The target is a PARP catalytic domain-containing protein from Clupeocephala.

Target sequence: LSGNNFSVFGNYDKTYVMYHGTTSSSAQSILKSGFKQSSGGMLGRGVYLSRDLEKASRYPIDLDEHLRVVIKVKVRVGKVKAIDCQNHPLQKTWHDKGYDTAWVPPNCGMVKSGLEENCVWDPERIKIIDTIKPKPFSSPAT

Starting nanobody, numbered sequentially along the chain: EVQLVESGGGLVQAGGSLRLSCVASGIDISDVFLAWYRQPPGNERDWVATIIDDDIDYADSVKGRFTVSRDNAKNTLYLQMNSLEPEDTATYYCWDVFGDIWGQGTLVTVSS

This is the structural model for those sequences.
């Protein structure tokens, strides 16, 4: 097996830090048993993660900030597909087409918030590093 | 240290063409996910195109007019912009998506 000419695995083996915002009880379950695929969502089945700590800190949307937990992970993203609009042909079928992660680019027009999203099909690609407190919401207070 | 440096912006008449360059140092552009973004005056940065391995995706507003390419020997990402319109006026940035490194930007102004 020759060395770096095996680079196809290098491109698919890259790992990136991402975040998952959740409840304290769900975080305990994830720490004990690992992530599970969602049953659905904007990008279909998978584990929803963001490289944007501020975005992850807003989830769950309906929970007060001090009740949220953010899980910091490393993700081996594999083959990535950019999904840049609603009704994209691969929006929910990217995995069937051989992709390991679907990625919504920030400010591509797919969502009003403009925030990025990643959906990782196989929970085994996700390694938990830490649990951290959500990033405080920055406000133009006066 | 990773740096991205854009160049090639300038003033051009509507219907004209420009080629932007993004020269990388500290990374190998063949090994990273790269994107072009643009920031129209007074607006947020908008996605233009992404290159992930051999997959290139374009925003609908530029599809057919803009082409992304790279020269691995020069460690440079290109954005060829044809049939430019006044709405293409913006500062254009390249972005190492997962490294979260932006270039300084290069201004493109398209006059009518």
């Amino acid at each position: 097996l020759s060395g770096n000419n095996f680079s196809v695995f290098g491109n698919y083996d890259k790992t990136y830090v991402m975040y998952h915002g959740t409840t304290s009880s769900s975080a305990q379950s994830i720490l004990k048993s690992g992530f599970k695929q969602s049953s659905g969502g904007m990008l279909g089945r998978g584990v929803y993660l963001s490289r944007d700590l501020e975005k992850a800190s807003r989830y769950p949307i309906d929970l007060d900030e001090h009740l949220r937990v953010v899980i910091k992970v490393k993700v081996r993203v594999g083959k990535v597909k950019a999904i840049d609009c609603q009704n994209h042909p691969l929006q929910k079928t990217w995995h069937d087409k051989g992709y390991d992660t679907a990625w919504v680019p920030p400010n591509c027009g797919m969502v009003k918030s403009g925030l990025e999203e990643n959906c990782v099909w196989d929970p085994e690609r996700i390694k938990i590093i830490d649990t951290i407190k959500p990033k405080p919401f920055s406000s133009p207070a006066t | 240290e990773v740096q991205l440096v854009e160049s090639g912006g300038g003033l051009v008449q509507a219907g004209g063409s420009l080629r932007l360059s993004c020269v990388a140092s500290g990374i190998d552009i063949s090994d990273v996910f790269l994107a072009w973004y643009r920031q129209p005056p007074g607006n947020e940065r908008d996605w233009v195109a992404t290159i992930i391995d051999d997959d290139i995706d374009y925003a609908d507003s530029v599809k057919g007019r803009f082409t992304v390419s790279r020269d691995n020997a020069k460690n440079t990402l290109y954005l060829q912009m044809n049939s430019l319109e006044p709405e293409d006026t913006a500062t254009y940035y390249c972005w190492d998506v997962f490294g979260d490194i932006w270039g300084q930007g290069t201004l493109v102004t398209v006059s009518s």

All structures and outcomes described here are computed, and none is measured in an experiment.

## Variant 1: positions 33, 97 and 98

Changing binder phenylalanine 33 to tryptophan, valine 97 to methionine and phenylalanine 98 to aspartate gives a variant that ranks worse than the starting design, which remains the template. Originally, Phe33 rests on target Val77 and Val80, Val97 on target Trp103, and Phe98 on target Tyr16 and Arg51. The variant cannot be placed reliably on the target, so contacts cannot identify the responsible replacement.

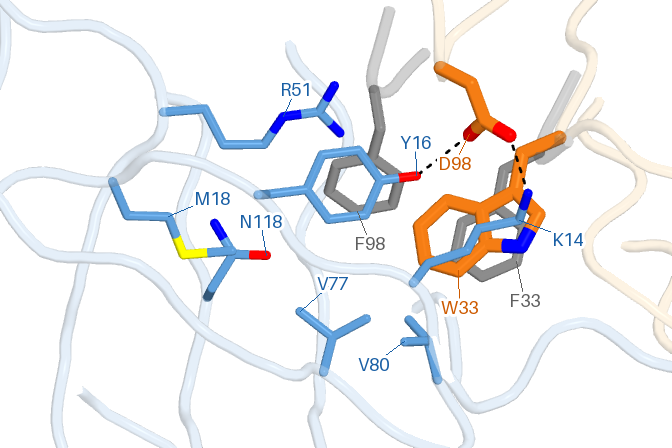
Phenylalanine 33 to tryptophan and phenylalanine 98 to aspartate, with old side chains gray, new ones orange, and target residues including Tyr16, Arg51 and Val80 blue. Here and below, any dashes link polar atoms that lie close in one sampled model; some don't hold up in repeat predictions, and the text doesn't count them.

## Variant 2: positions 33, 53 and 98

Phenylalanine 33 to tryptophan, aspartate 53 to glycine and phenylalanine 98 to aspartate together outperform the template in silico. The pose shifts, and the larger Trp33 ring reaches target Tyr16, Arg51, Val80 and Trp103. Binder Asp98 still meets target Tyr16, while position 53 remains marginal. Broader aromatic packing may contribute, although no replacement is isolated. This variant becomes the template.

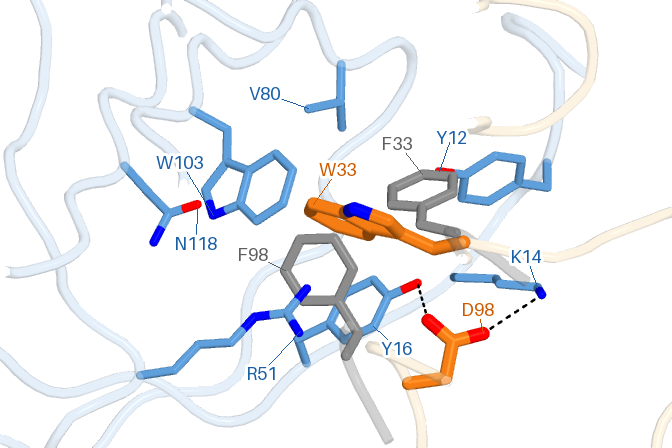
Phenylalanine 33 to tryptophan and phenylalanine 98 to aspartate, beside target Tyr16, Arg51, Val80 and Trp103.

## Variant 3: position 97

With valine 97 to methionine alone, predicted binding is weaker. The backbone hydrogen bond to target Arg51 persists, but packing moves from that residue to target Trp103. Binder Trp33 meanwhile exchanges target Arg51 and Trp103 for Lys14 and Val77, and binder Asp98 leaves target Tyr16. In this setting the longer side chain appears to disturb its neighbours, and it is not kept.

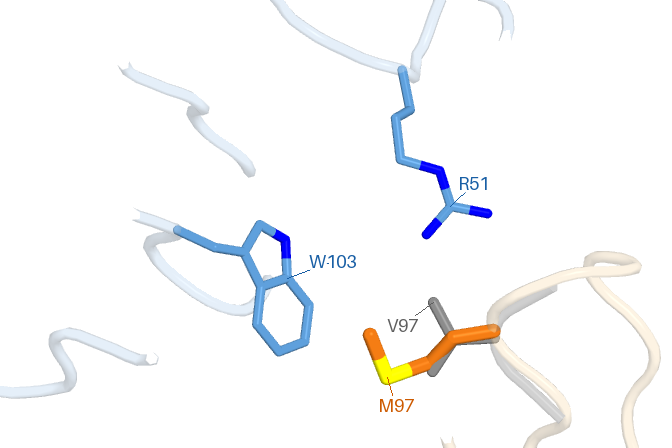
Valine 97 to methionine, with target Arg51 and Trp103.

## Variant 4: positions 32 and 97

Pairing valine 32 to aspartate with valine 97 to methionine underperforms in silico, leaving the template unchanged. Val32 only grazes target Lys14, whereas Asp32 forms a salt bridge with it. Met97 again moves onto target Trp103, and binder Asp57 loses its packing against target Lys81. Any benefit from the new charge pair seems too small to offset the other changes.

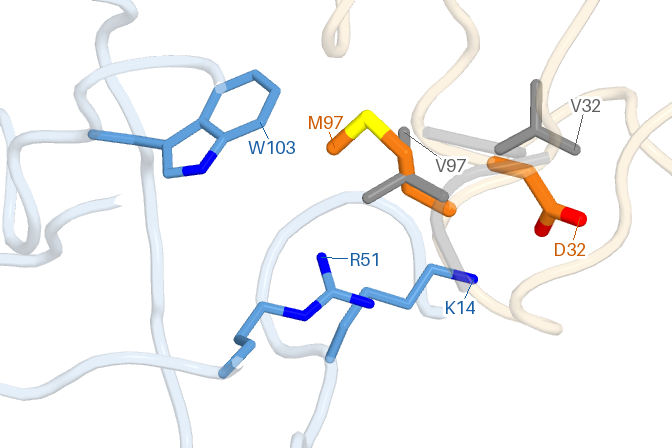
Valine 32 to aspartate and valine 97 to methionine, near target Lys14, Arg51 and Trp103.

## Variant 5: positions 28, 32 and 52

The combination of aspartate 28 to threonine, valine 32 to aspartate and isoleucine 52 to leucine is predicted to be advantageous. Asp32 again pairs with target Lys14, although binder Asp31 loses its backbone hydrogen bond to that lysine. Leu52 keeps target Val80 but releases Tyr12, and neither residue at position 28 makes a lasting contact. The salt bridge is a plausible but unproven source of the gain. All three replacements enter the template.

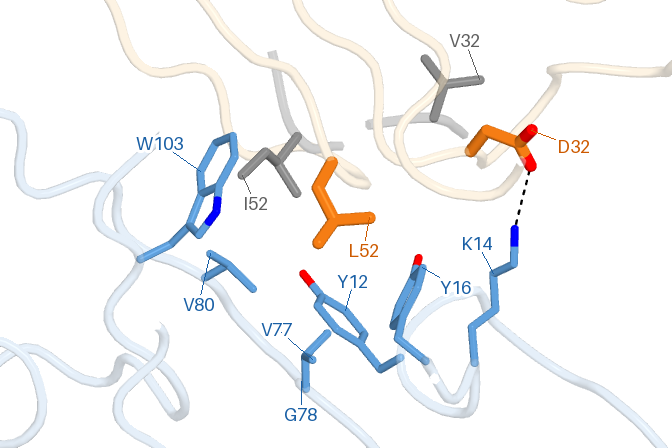
Valine 32 to aspartate and isoleucine 52 to leucine, with target Tyr12, Lys14 and Val80.

## Variant 6: position 53

Glycine 53 to proline ranks far worse and is dropped. Gly53 has no persistent partner, and Pro53 merely brushes target Phe9 and Gly10. Contacts are actually gained elsewhere, including binder Asp54 against target Tyr12, so they do not explain the decline. Proline may restrict the CDR2 backbone unfavorably.

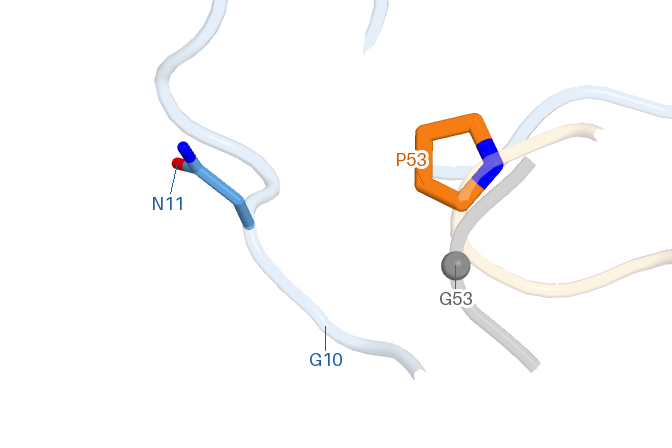
Glycine 53 to proline, beside target Gly10 and Asn11.

## Variant 7: positions 50, 57 and 97

After threonine 50 to aspartate, aspartate 57 to asparagine and valine 97 to proline, predicted affinity is much lower, and no dependable binding geometry emerges. Each replacement has a possible cost. Asp50 puts a charge where threonine meets target Trp103, Asn57 lacks the charge that pairs with target Lys81, and Pro97 constrains a backbone that hydrogen-bonds to target Arg51. These effects cannot be separated, and the template stands.

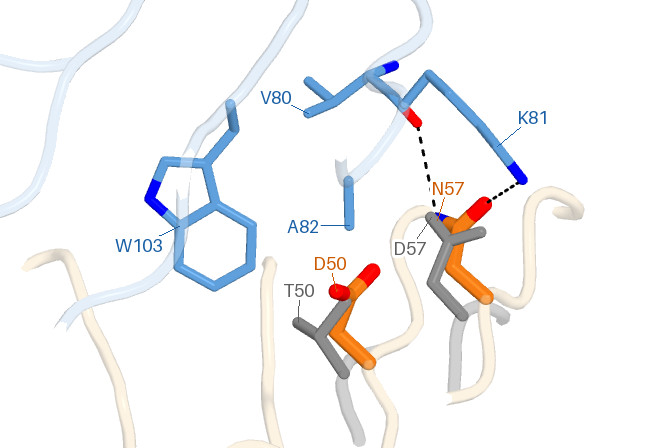
Threonine 50 to aspartate and aspartate 57 to asparagine, with target Val80, Lys81, Ala82 and Trp103.

## Variant 8: positions 32, 33 and 52

Aspartate 32 to serine, tryptophan 33 to phenylalanine and leucine 52 to tyrosine are jointly predicted to be very damaging. Ser32 forfeits the salt bridge to target Lys14, and the smaller Phe33 no longer reaches target Val77. Tyr52 adds packing against target Tyr12 and Lys14 and a hydrogen bond to the target Gly78 backbone, but these additions apparently do not compensate. None of the replacements is retained.

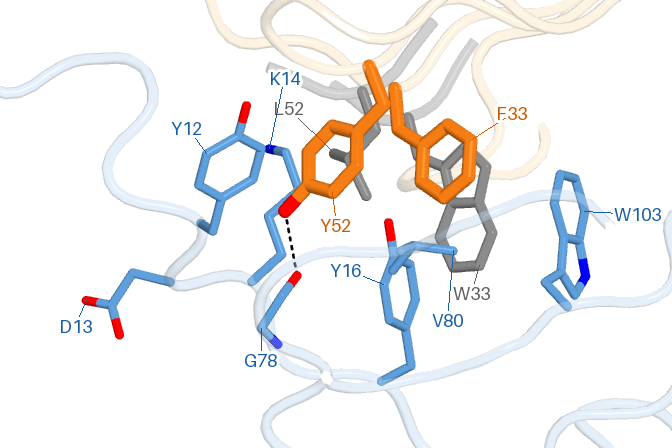
Tryptophan 33 to phenylalanine and leucine 52 to tyrosine, among target Tyr12, Lys14, Gly78 and Val80.

## Variant 9: positions 33, 52 and 57

A variant carrying tryptophan 33 to isoleucine, leucine 52 to valine and aspartate 57 to tyrosine greatly underperforms in silico and is set aside. Its placement is uncertain, so only the old contacts are informative. Two side chains covering the hydrophobic patch around target Val80 shrink, and the acidic partner of target Lys81 disappears. Either kind of loss could contribute.

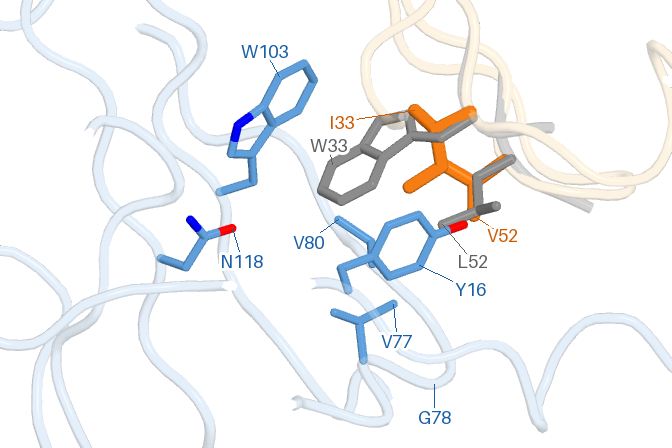
Tryptophan 33 to isoleucine and leucine 52 to valine, overlaid on the template's pose near target Tyr16, Val77, Val80 and Trp103.

## Variant 10: position 100

Aspartate 100 to valine makes predicted binding much weaker, so the template keeps aspartate. Asp100 has only a glancing contact with target Arg51, and Val100 has no consistent contact. So small a difference does not account for the outcome. Longer-range attraction to the arginine or an effect on CDR3 shape may be involved.

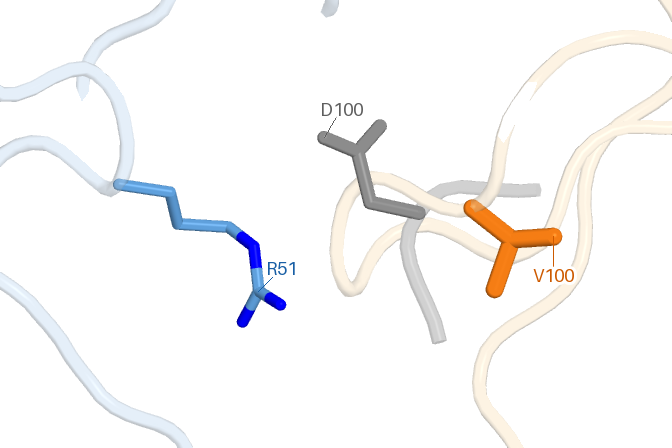
Aspartate 100 to valine, with target Arg51.

## Variant 11: positions 33 and 97

With tryptophan 33 to phenylalanine and valine 97 to isoleucine, the design ranks worse. Phe33 holds target Tyr16 and Trp103 but loses Val77 and Val80. Ile97 reaches target Trp103 but lacks the backbone hydrogen bond to target Arg51. Reduced hydrophobic coverage and the missing bond are both candidate causes, and neither replacement is adopted.

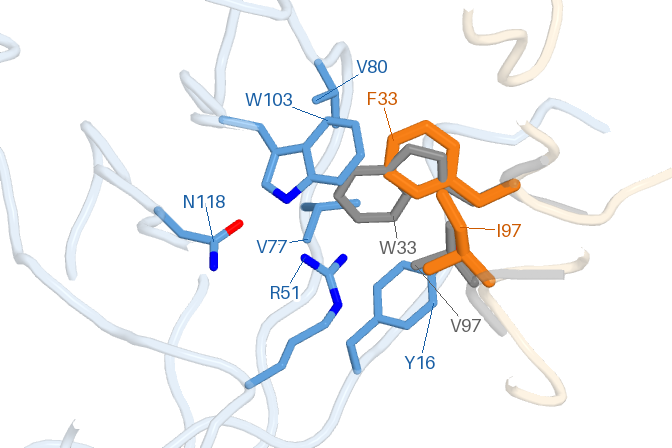
Tryptophan 33 to phenylalanine and valine 97 to isoleucine, near target Tyr16, Arg51, Val77, Val80 and Trp103.

## Variant 12: positions 32, 55 and 98

Changing aspartate 32 to asparagine, aspartate 55 to leucine and aspartate 98 to glutamate lowers predicted affinity sharply and leaves the pose unresolved. In the template, which is retained, Asp32 and Asp98 both form salt bridges with target Lys14, and Asp55 lies against target Lys79. Removing two charges and lengthening a third acidic side chain probably spoils the match to these lysines, though the individual effects are unknown.

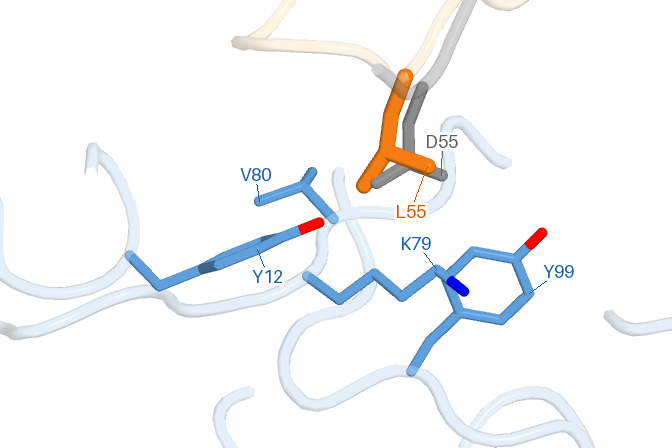
Aspartate 55 to leucine, overlaid on the template's pose with target Tyr12, Lys79, Val80 and Tyr99.

## Variant 13: position 97

On the current template, valine 97 to methionine gives stronger predicted binding and is carried forward. Val97 offers only its backbone hydrogen bond to target Arg51. Met97 preserves that bond and lays its flexible side chain against both target Arg51 and Trp103, with no losses elsewhere. The same replacement ranks worse in variant 3, so its value evidently depends on the intervening changes at binder positions 28, 32 and 52.

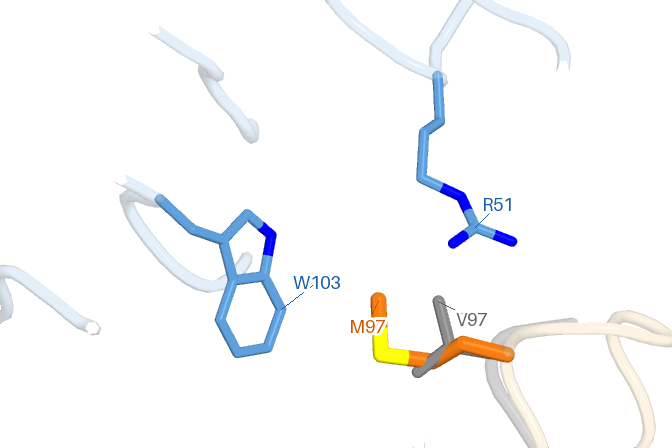
Valine 97 to methionine, beside target Arg51 and Trp103.

## Variant 14: positions 50 and 53

Threonine 50 to methionine combined with glycine 53 to valine ranks better and becomes the template. Thr50 touches only target Trp103, while Met50 also covers target Val80 and Ala82. Val53 settles against target Gly10 and Tyr12, where glycine hardly makes contact, and binder Trp47 gains contact with target Trp103. Both new side chains plausibly fill spare room with nonpolar surface, but their contributions are not separated.

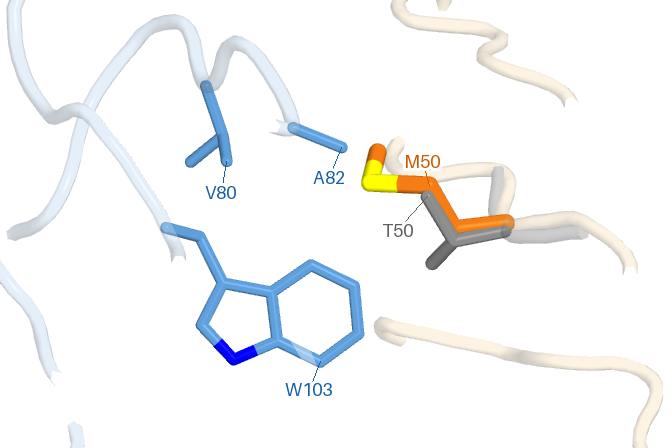
Threonine 50 to methionine, with target Val80, Ala82 and Trp103.

## Variant 15: positions 33, 50 and 53

Returning tryptophan 33 to phenylalanine, methionine 50 to threonine and valine 53 to glycine is predicted to be severely damaging. Phe33 picks up target Lys14 but loses Arg51, Val77 and Trp103. Thr50 gives up target Val80 and Ala82, and Gly53 releases target Gly10 and Tyr12. The result is consistent with a collective need for bulk at these positions, and the template is unchanged.

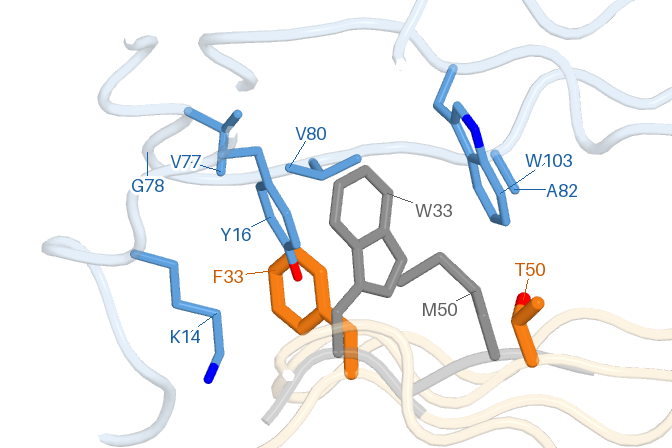
Tryptophan 33 to phenylalanine and methionine 50 to threonine, among target Lys14, Val77, Val80, Ala82 and Trp103.

## Variant 16: position 55

Aspartate 55 to tyrosine underperforms by a wide margin in silico and is not kept. Asp55 forms a salt bridge with target Lys79, hydrogen-bonds to the target Val80 backbone and rests against target Tyr12. Tyr55 holds none of these contacts. The pose shifts, and binder Trp47 loses its backbone hydrogen bond to target Asn107. A compact acidic side chain here appears to help anchor the binder's orientation.

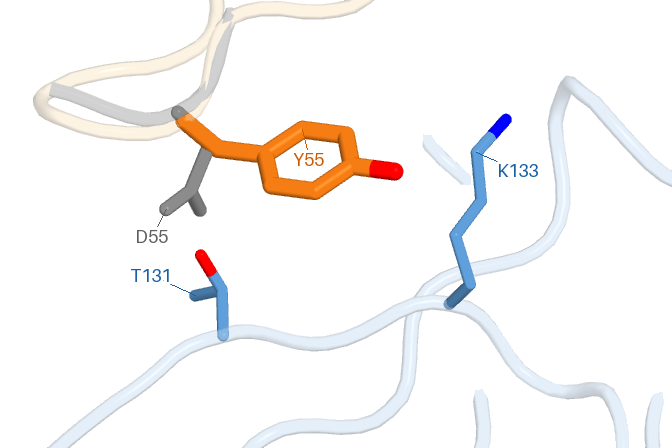
Aspartate 55 to tyrosine, with the template binder overlaid on the new pose and target Thr131 and Lys133 drawn.

## Final design and interface preferences

Variant 14 is the best design overall and ranks far better than the starting nanobody. It carries Thr28, Asp32, Trp33, Met50, Leu52, Val53, Met97 and Asp98 in place of the original residues.

Final sequence: EVQLVESGGGLVQAGGSLRLSCVASGITISDDWLAWYRQPPGNERDWVAMILVDDIDYADSVKGRFTVSRDNAKNTLYLQMNSLEPEDTATYYCWDMDGDIWGQGTLVTVSS

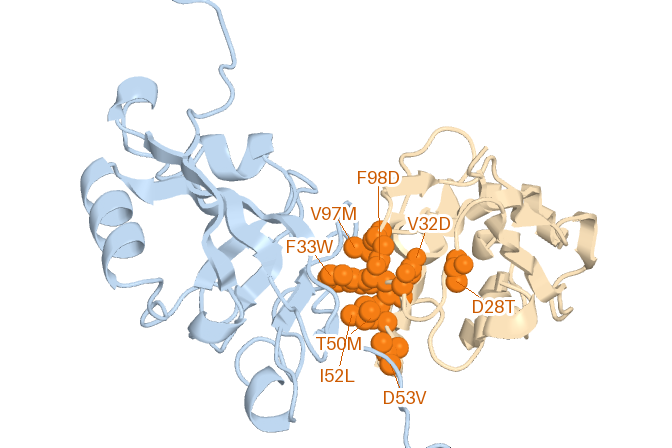
The final complex, with the target pale blue, the binder pale orange and side chains that differ from the start as orange spheres.

The predictions favor large nonpolar side chains over the target patch formed by Tyr16, Val77, Val80, Ala82 and Trp103. Binder Trp33 and Met50 cover it, supported by Leu52, while Val53 extends the interface to target Gly10 and Tyr12. Binder Met97 helps in a compatible background. The binder's unchanged Tyr37, Trp47 and Trp95 engage the target loop from Pro105 to Cys108, although no variant tests them.

Around this core, the predictions favor aspartates facing the target's lysines: binder Asp32 and Asp98 at target Lys14, Asp55 at target Lys79, and Asp57 at target Lys81. Binder Asp100 is also preferred despite its minimal contact.

Single replacements argue against proline at binder position 53, tyrosine at 55 and valine at 100. Combined replacements argue, less directly, against shrinking Trp33, placing a charge at 50, neutralizing the lysine-facing aspartates or losing the backbone hydrogen bond between binder position 97 and target Arg51.